# Editing a minibinder against a RelE/ParE toxin

The surface under the starting binder was a patch of loop and strand, where greasy and aromatic side chains lay between two arginines. It belonged to a type II toxin-antitoxin system toxin of the RelE/ParE family, from Myxococcia. All structures and binding effects here are computed estimates that only experiments could confirm.

Target: MQACRRDRSRQRRARRLEDGTTPSRSCQPQVTRTRFHRAARVEAEAAVRWYNERVAGLGDDFREELVAGVDRVAEAPLIWPFSAYDPRARRFLLSRFPYSIIYVVDAAGDVTVAAVAHAKRRPGYWRQRVVP

Starting binder: QEISPEESEKDMRNLAEFEKIFKKHLKKLKEMGYSKEKELEMEQIKQEIASAALDNGLSDEEMKEVFKIFDKKLSAVL

Backbone model:
């Protein structure tokens, strides 16, 4: 007698249902906060509008990739290249759009996006946004 | 943009800087056995290549050519 497991091919994958349960103590309060400098927000929104005006939905794609890029930065703020134009700033390039996320990391580990910079803008034009 | 025409047009063909980037990362990738670490390393490489290309004034087409060269070298190692 051993047929109790009739369709037991891959049936036991229901384990681990509580991975997303209550926050573990030290993992849940991640402290990476992400903020946009006012001018960076304006740049991001302008890019979204510009792309949507050319092709319906393309600006939404830009926004989605920008958000994903900021998330990548927030997950590991210190591994992306420094800017050549100010040693306080780092640069993360979007893959489908000719834009960069220019950001700084403070002593608390928080991220401020100083610019959403088009590749053809004058290099380092955002430097005044990252002065103390 | 105010650079000599020869220097600007030759930045893509001067692969010395990109050869250093390629060598550093290809050696590390060859030694890696875990695909997740390889994915992170690949993302860092792409960012470093693209960042250097942008700083040297490469066009989109020139940058694509640099990535093609890297992909070919990567295939020879993996």

The 78-residue binder met this patch with its second helix. Each variant was built on, and compared with, the best design so far: the baseline.

## Leucine in place of Gln47

Binder Gln47, on the second helix, lay against target Trp80, Pro81, Phe92 and Leu93 and hydrogen-bonded to the Leu93 backbone. With leucine there, predicted binding dropped. No reliable pose emerged, perhaps because leucine cannot make that bond.

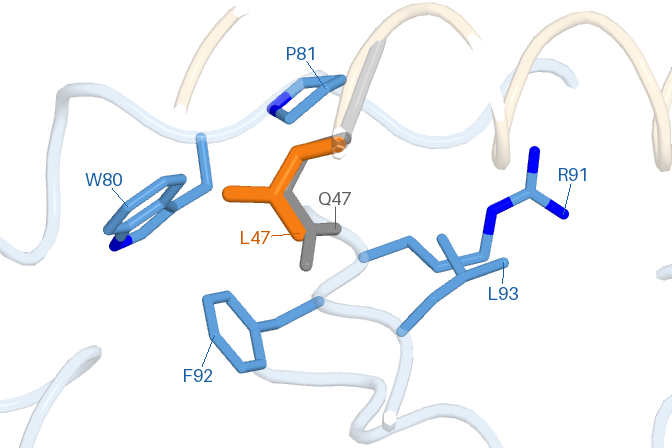
Leucine in place of Gln47 on the earlier pose, near target Trp80 and Leu93, with the old side chain gray, the new orange and target residues blue. These views use one predicted model apiece and draw its polar contacts as dashes; the text goes by what most predictions agree on, which may be fewer bonds.

## Leucine in place of Glu43, isoleucine in place of Gln47

Binder Glu43, a turn from Gln47, formed a salt bridge with target Arg72 and touched Trp80. For leucine at 43 with isoleucine at 47, modelled binding was lower. The docking became uncertain, and either lost polar partnership could have been responsible.

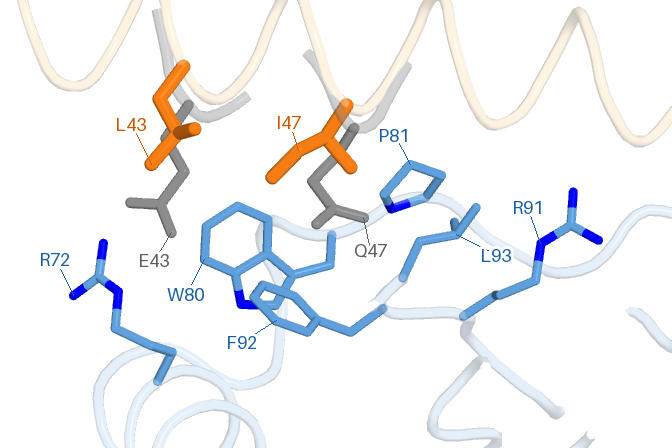
Leucine 43 and isoleucine 47 on the earlier pose, near target Arg72, Trp80 and Leu93.

## Glutamate in place of Gln47

Glutamate kept the shape of the glutamine beside target Leu93 but added a charge. The computed verdict was detrimental, with no dependable pose. Glutamate normally cannot donate a hydrogen bond, which the target backbone may have needed.

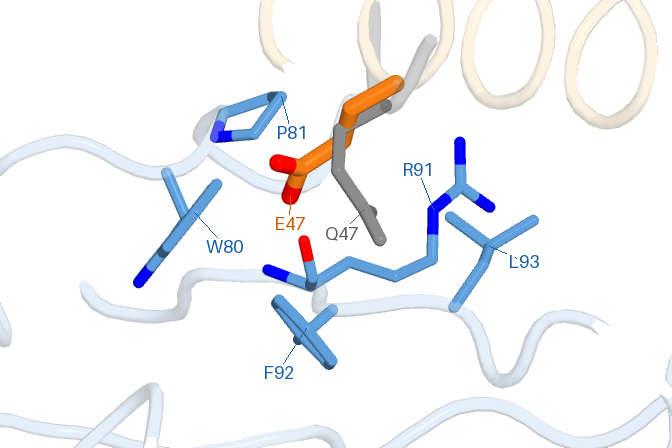
Glutamate in place of Gln47 on the earlier pose, near target Trp80 and Leu93.

## Glutamine in place of Glu19, valine in place of Ala50

Binder Glu19, on the first helix, had no lasting contact, while Ala50, on the second, grazed target Leu93. Introducing glutamine and valine, respectively, gave much tighter predicted binding, and this became the baseline.

Val50 settled against target Leu93, and Gln19 brushed Ser95. The binder shifted, giving up Ser51's hydrogen bonds to target Arg91 but bringing its Asp11 onto Pro98, Met12 onto Phe97 and Lys46 to Ser95. Fuller packing and an engaged first helix probably helped, though neither edit was tested alone.

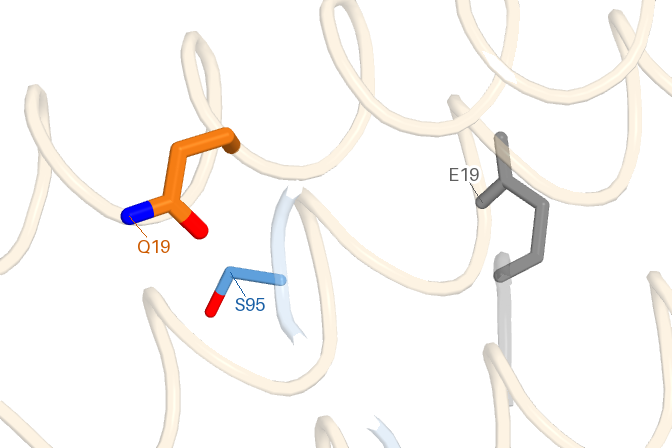
Glutamine in place of Glu19 near target Ser95, with the old binder laid onto the new pose.

## Threonine in place of Ile3, aspartate in place of Glu39

Binder Ile3, in the opening loop, rested on target Trp50 and His118; Glu39, on the second helix, skimmed Arg72. Threonine at 3 with aspartate at 39 was predicted to leave the binder far less able to bind. No clear pose remained; losing isoleucine's greasy contact was one plausible cause.

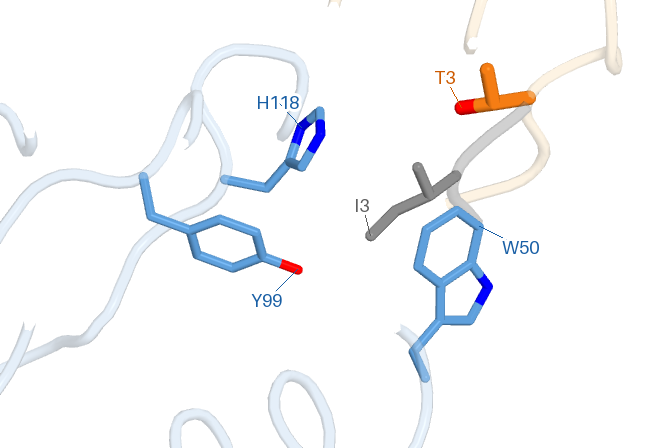
Threonine in place of Ile3 on the earlier pose, near target Trp50 and His118.

## Arginine in place of Leu15

From the first helix, binder Leu15 nestled against target Arg96, Phe97 and Pro98. The arginine variant was expected to bind far more weakly. Arg15 found no stable partner and the binder moved, pulling its Ile3, Asp11 and Met12 off target His118, Pro98 and Phe97. A positive charge probably suited this greasy, arginine-flanked spot poorly.

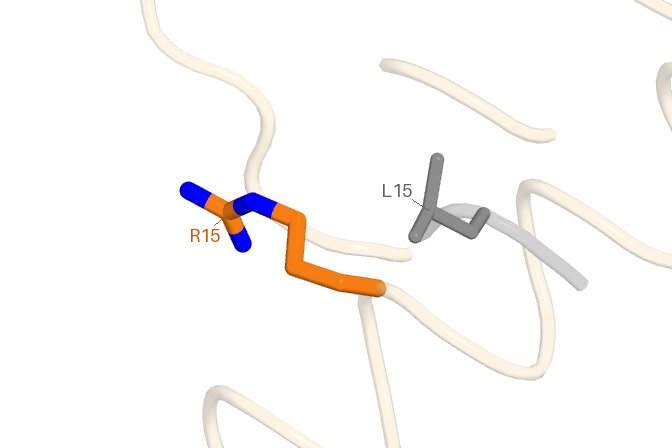
Arginine in place of Leu15, with the old binder laid onto the new pose and no target residue near enough to draw.

## Serine in place of Gln1

The binder's first residue leaned on target Arg121. With serine there, modelled binding held steady, and the baseline stayed. The contact vanished, suggesting it had contributed little.

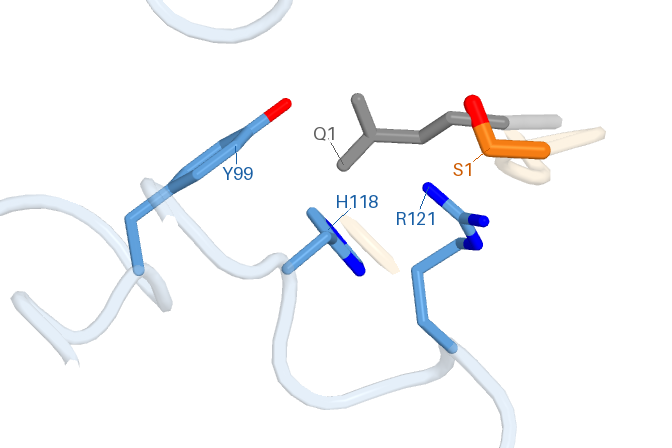
Serine in place of Gln1, near target His118 and Arg121.

## Alanine in place of Gln47

Alanine cut binder Gln47, still bonded to target Leu93, back to a methyl group. Predicted binding was far lower. Ala47 reached only target Pro81, and binder Gln44 lost its packing on Trp80. Both bulk and hydrogen bonding seemed to matter here.

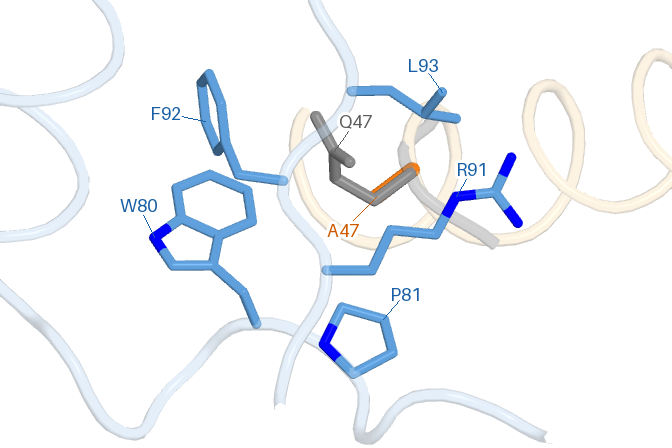
Alanine in place of Gln47, near target Trp80, Pro81 and Leu93.

## Arginine in place of Glu7, serine in place of Asp55

Binder Glu7, on the first helix, grazed target Lys120, and Asp55, on the second, salt-bridged to Arg91. Arginine at 7 with serine at 55 was computed to be strongly detrimental. The pose became unreliable, possibly because both edits removed negative charge facing basic residues.

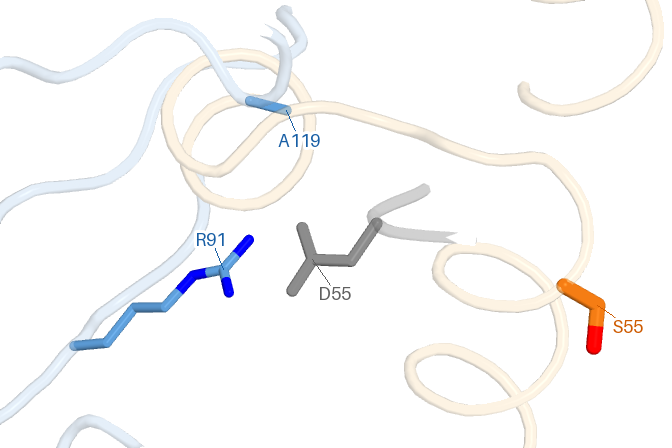
Serine in place of Asp55 on the earlier pose, near target Arg91 and Ala119.

## Lysine in place of Glu7, phenylalanine in place of Leu54

Binder Leu54, on the second helix, sat among target Leu93, Pro98 and Ala119, its backbone hydrogen-bonded to Lys120. Introducing phenylalanine there and lysine at 7 gave much looser predicted binding, without a trustworthy pose. Crowding by the ring, repulsion from target Lys120, or both could explain it.

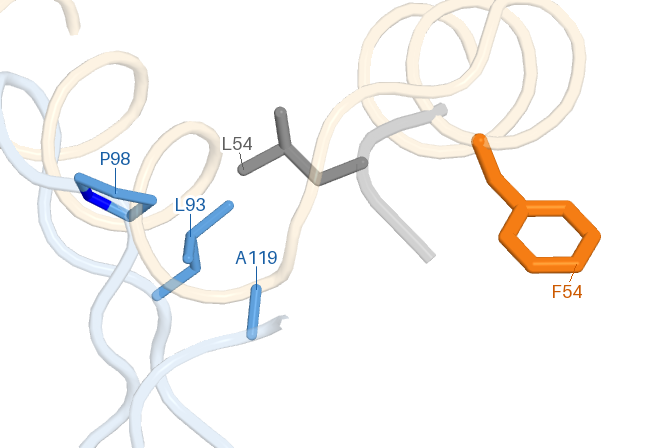
Phenylalanine in place of Leu54 on the earlier pose, near target Leu93, Pro98 and Ala119.

## Threonine in place of Glu39, glutamine in place of Lys46

On the binder's second helix, Glu39 skimmed target Arg72 and Lys46 hydrogen-bonded to Ser95. Threonine at 39 with glutamine at 46 left predicted binding about the same and was not kept. Both contacts disappeared, while binder Gln19 moved closer to Ser95, perhaps compensating.

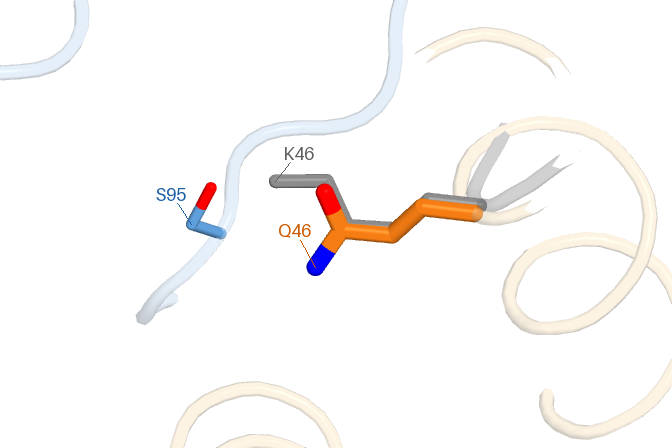
Glutamine in place of Lys46, near target Ser95.

## Alanine in place of Ser8, asparagine in place of Asp55

Binder Ser8, on the first helix, lay against target Trp50, while Asp55 paired with Arg91. The variant with alanine at 8 and asparagine at 55 was expected to bind more weakly. Ala8 only brushed Trp50, the salt bridge went, and binder Leu54 lost its bond to target Lys120. A regained hydrogen bond from binder Ser51 to Arg91 apparently could not offset this.

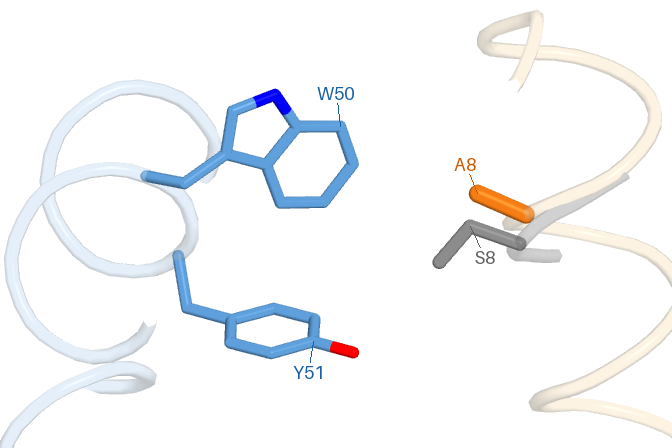
Alanine in place of Ser8, near target Trp50 and Tyr51.

## Alanine in place of Leu54, asparagine in place of Asp55

These binder neighbors held the target's Leu93–Pro98–Ala119 cluster and Arg91, respectively. With alanine at 54 and asparagine at 55, modelled binding fell sharply. Neither kept a lasting contact. The fall exceeded that of the previous Asn55 variant, hinting that leucine's bulk mattered.

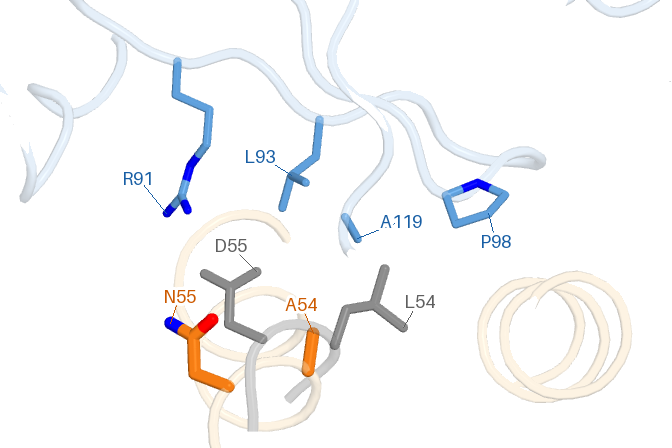
Alanine 54 and asparagine 55, near target Arg91, Leu93, Pro98 and Ala119.

## Valine in place of Leu40

Binder Leu40, early in the second helix, rested on target Ile79. For valine, predicted binding was much lower, with no settled pose. Being shorter and less suited to helices, valine may have lost reach or disturbed the helix.

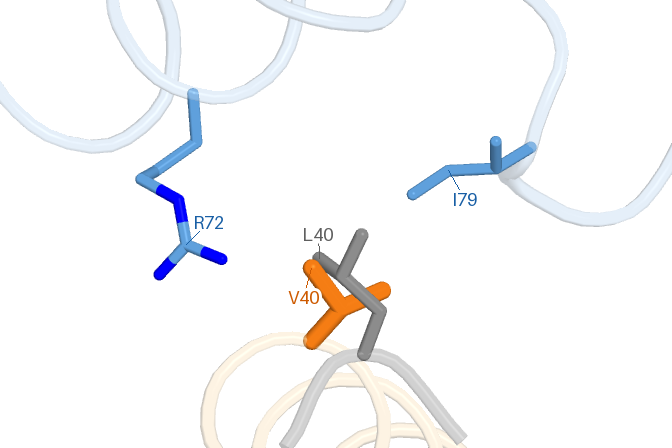
Valine in place of Leu40, near target Arg72 and Ile79.

## Tryptophan in place of Glu7, tyrosine in place of Gln47

This variant put tryptophan at binder position 7, beside target Lys120, and tyrosine at 47, beside Trp80 and Leu93. The computed verdict was strongly detrimental, and the docking uncertain. Tyrosine may not have fitted glutamine's niche, though tryptophan could also have contributed.

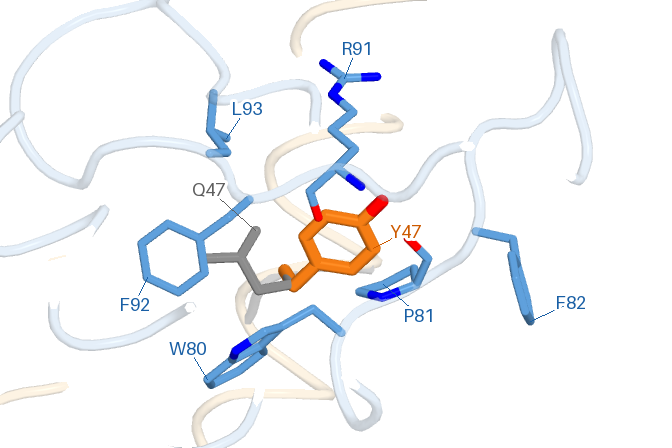
Tyrosine in place of Gln47 on the earlier pose, near target Trp80, Phe82 and Leu93.

## Glutamate in place of Gln47, alongside Gln19 and Val50

Glutamate again replaced the binder glutamine bonded to target Leu93, now in the newer baseline. Predicted binding became far looser, with no credible pose. The first helix's added contacts apparently could not make up for the amide.

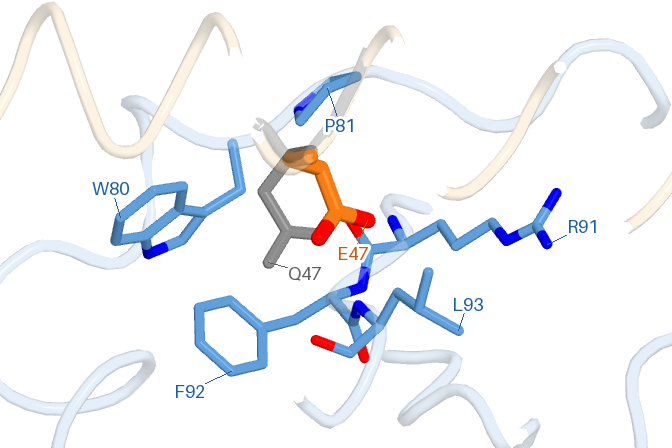
Glutamate in place of Gln47 on the earlier pose, near target Phe92 and Leu93.

## Aspartate in place of Ser8

Binder Ser8 touched only target Trp50. Aspartate was predicted to leave the binder better able to bind, and this became the baseline.

Asp8 lay against target Trp50, Tyr51 and Pro98, hydrogen-bonded to Tyr51 and His118, and formed a salt bridge with Arg54. Binder Glu9 also paired with Arg54. The carboxylate likely satisfied polar groups that serine had left unused.

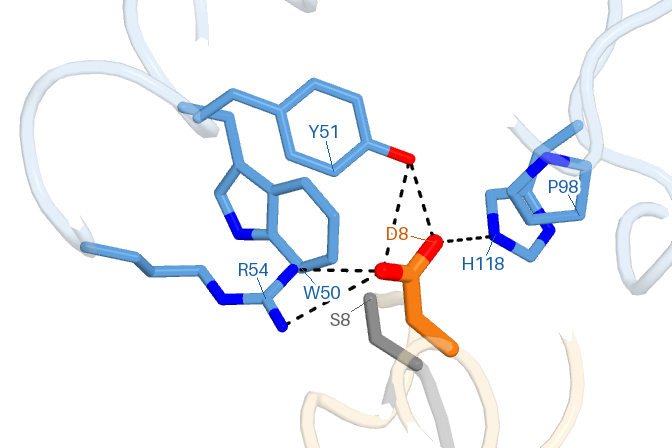
Aspartate in place of Ser8, near target Trp50, Tyr51, Arg54 and His118.

## Aspartate in place of Glu9

Binder Glu9, on the first helix, now salt-bridged to target Arg54. The aspartate variant was expected to bind about as tightly and was not adopted. The bridge survived, so either length of acid seemed to serve.

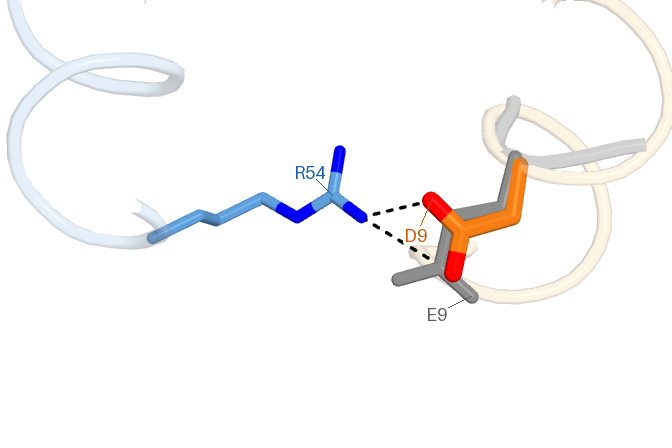
Aspartate in place of Glu9, near target Arg54.

## Glycine in place of Gln44, threonine in place of Val50

On the binder's second helix, Gln44 hydrogen-bonded to the backbone of target Ile79 and lay on Trp80, while Val50 pressed on Leu93. With glycine at 44 and threonine at 50, modelled binding dropped steeply.

Gly44 only grazed its partners, though Thr50 still met Leu93. The binder shifted, and its Ile3 and Asp8 left target Trp50. The lost amide, glycine's flexibility and threonine's polarity could each have played a part.

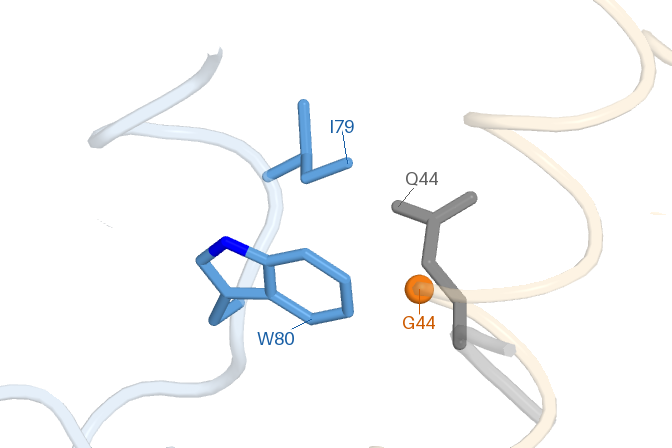
Glycine in place of Gln44, near target Ile79 and Trp80.

## What this target wants from a binder

The best design carried aspartate in place of Ser8, glutamine in place of Glu19 and valine in place of Ala50. It was predicted to bind far better than the start, in a well-defined pose.

Final binder: QEISPEEDEKDMRNLAEFQKIFKKHLKKLKEMGYSKEKELEMEQIKQEIVSAALDNGLSDEEMKEVFKIFDKKLSAVL

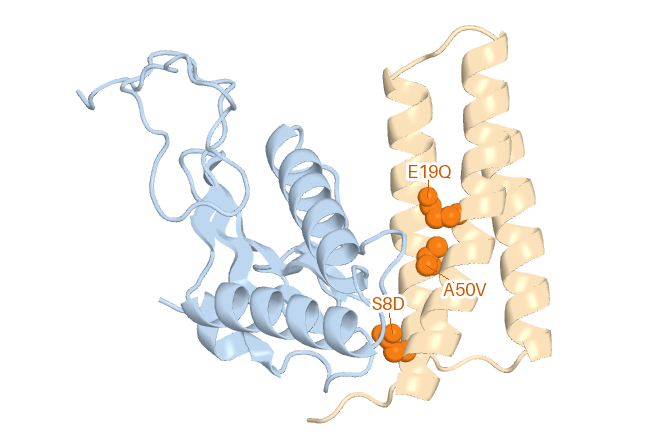
The final complex, with the target pale blue, the binder pale orange and side chains differing from the start as orange spheres.

The predictions favored glutamine at binder position 47, packed beside target Trp80 and bonded to the Leu93 backbone; every variant replacing it fared worse. They also favored leucine at 15, against target Phe97 and Pro98, and at 40, against Ile79. Evidence from paired edits supported greasy binder side chains at 3, 50 and 54, and glutamine at 44.

Acids suited the target's arginines: aspartate at binder position 8 and either acid at 9 for Arg54, and, less certainly, Glu43 for Arg72 and Asp55 for Arg91. Binder positions 1, 39 and 46 looked tolerant. The predictions argued against shrinking the packed side chains, stripping those acids, or adding positive charge at 15 and possibly 7.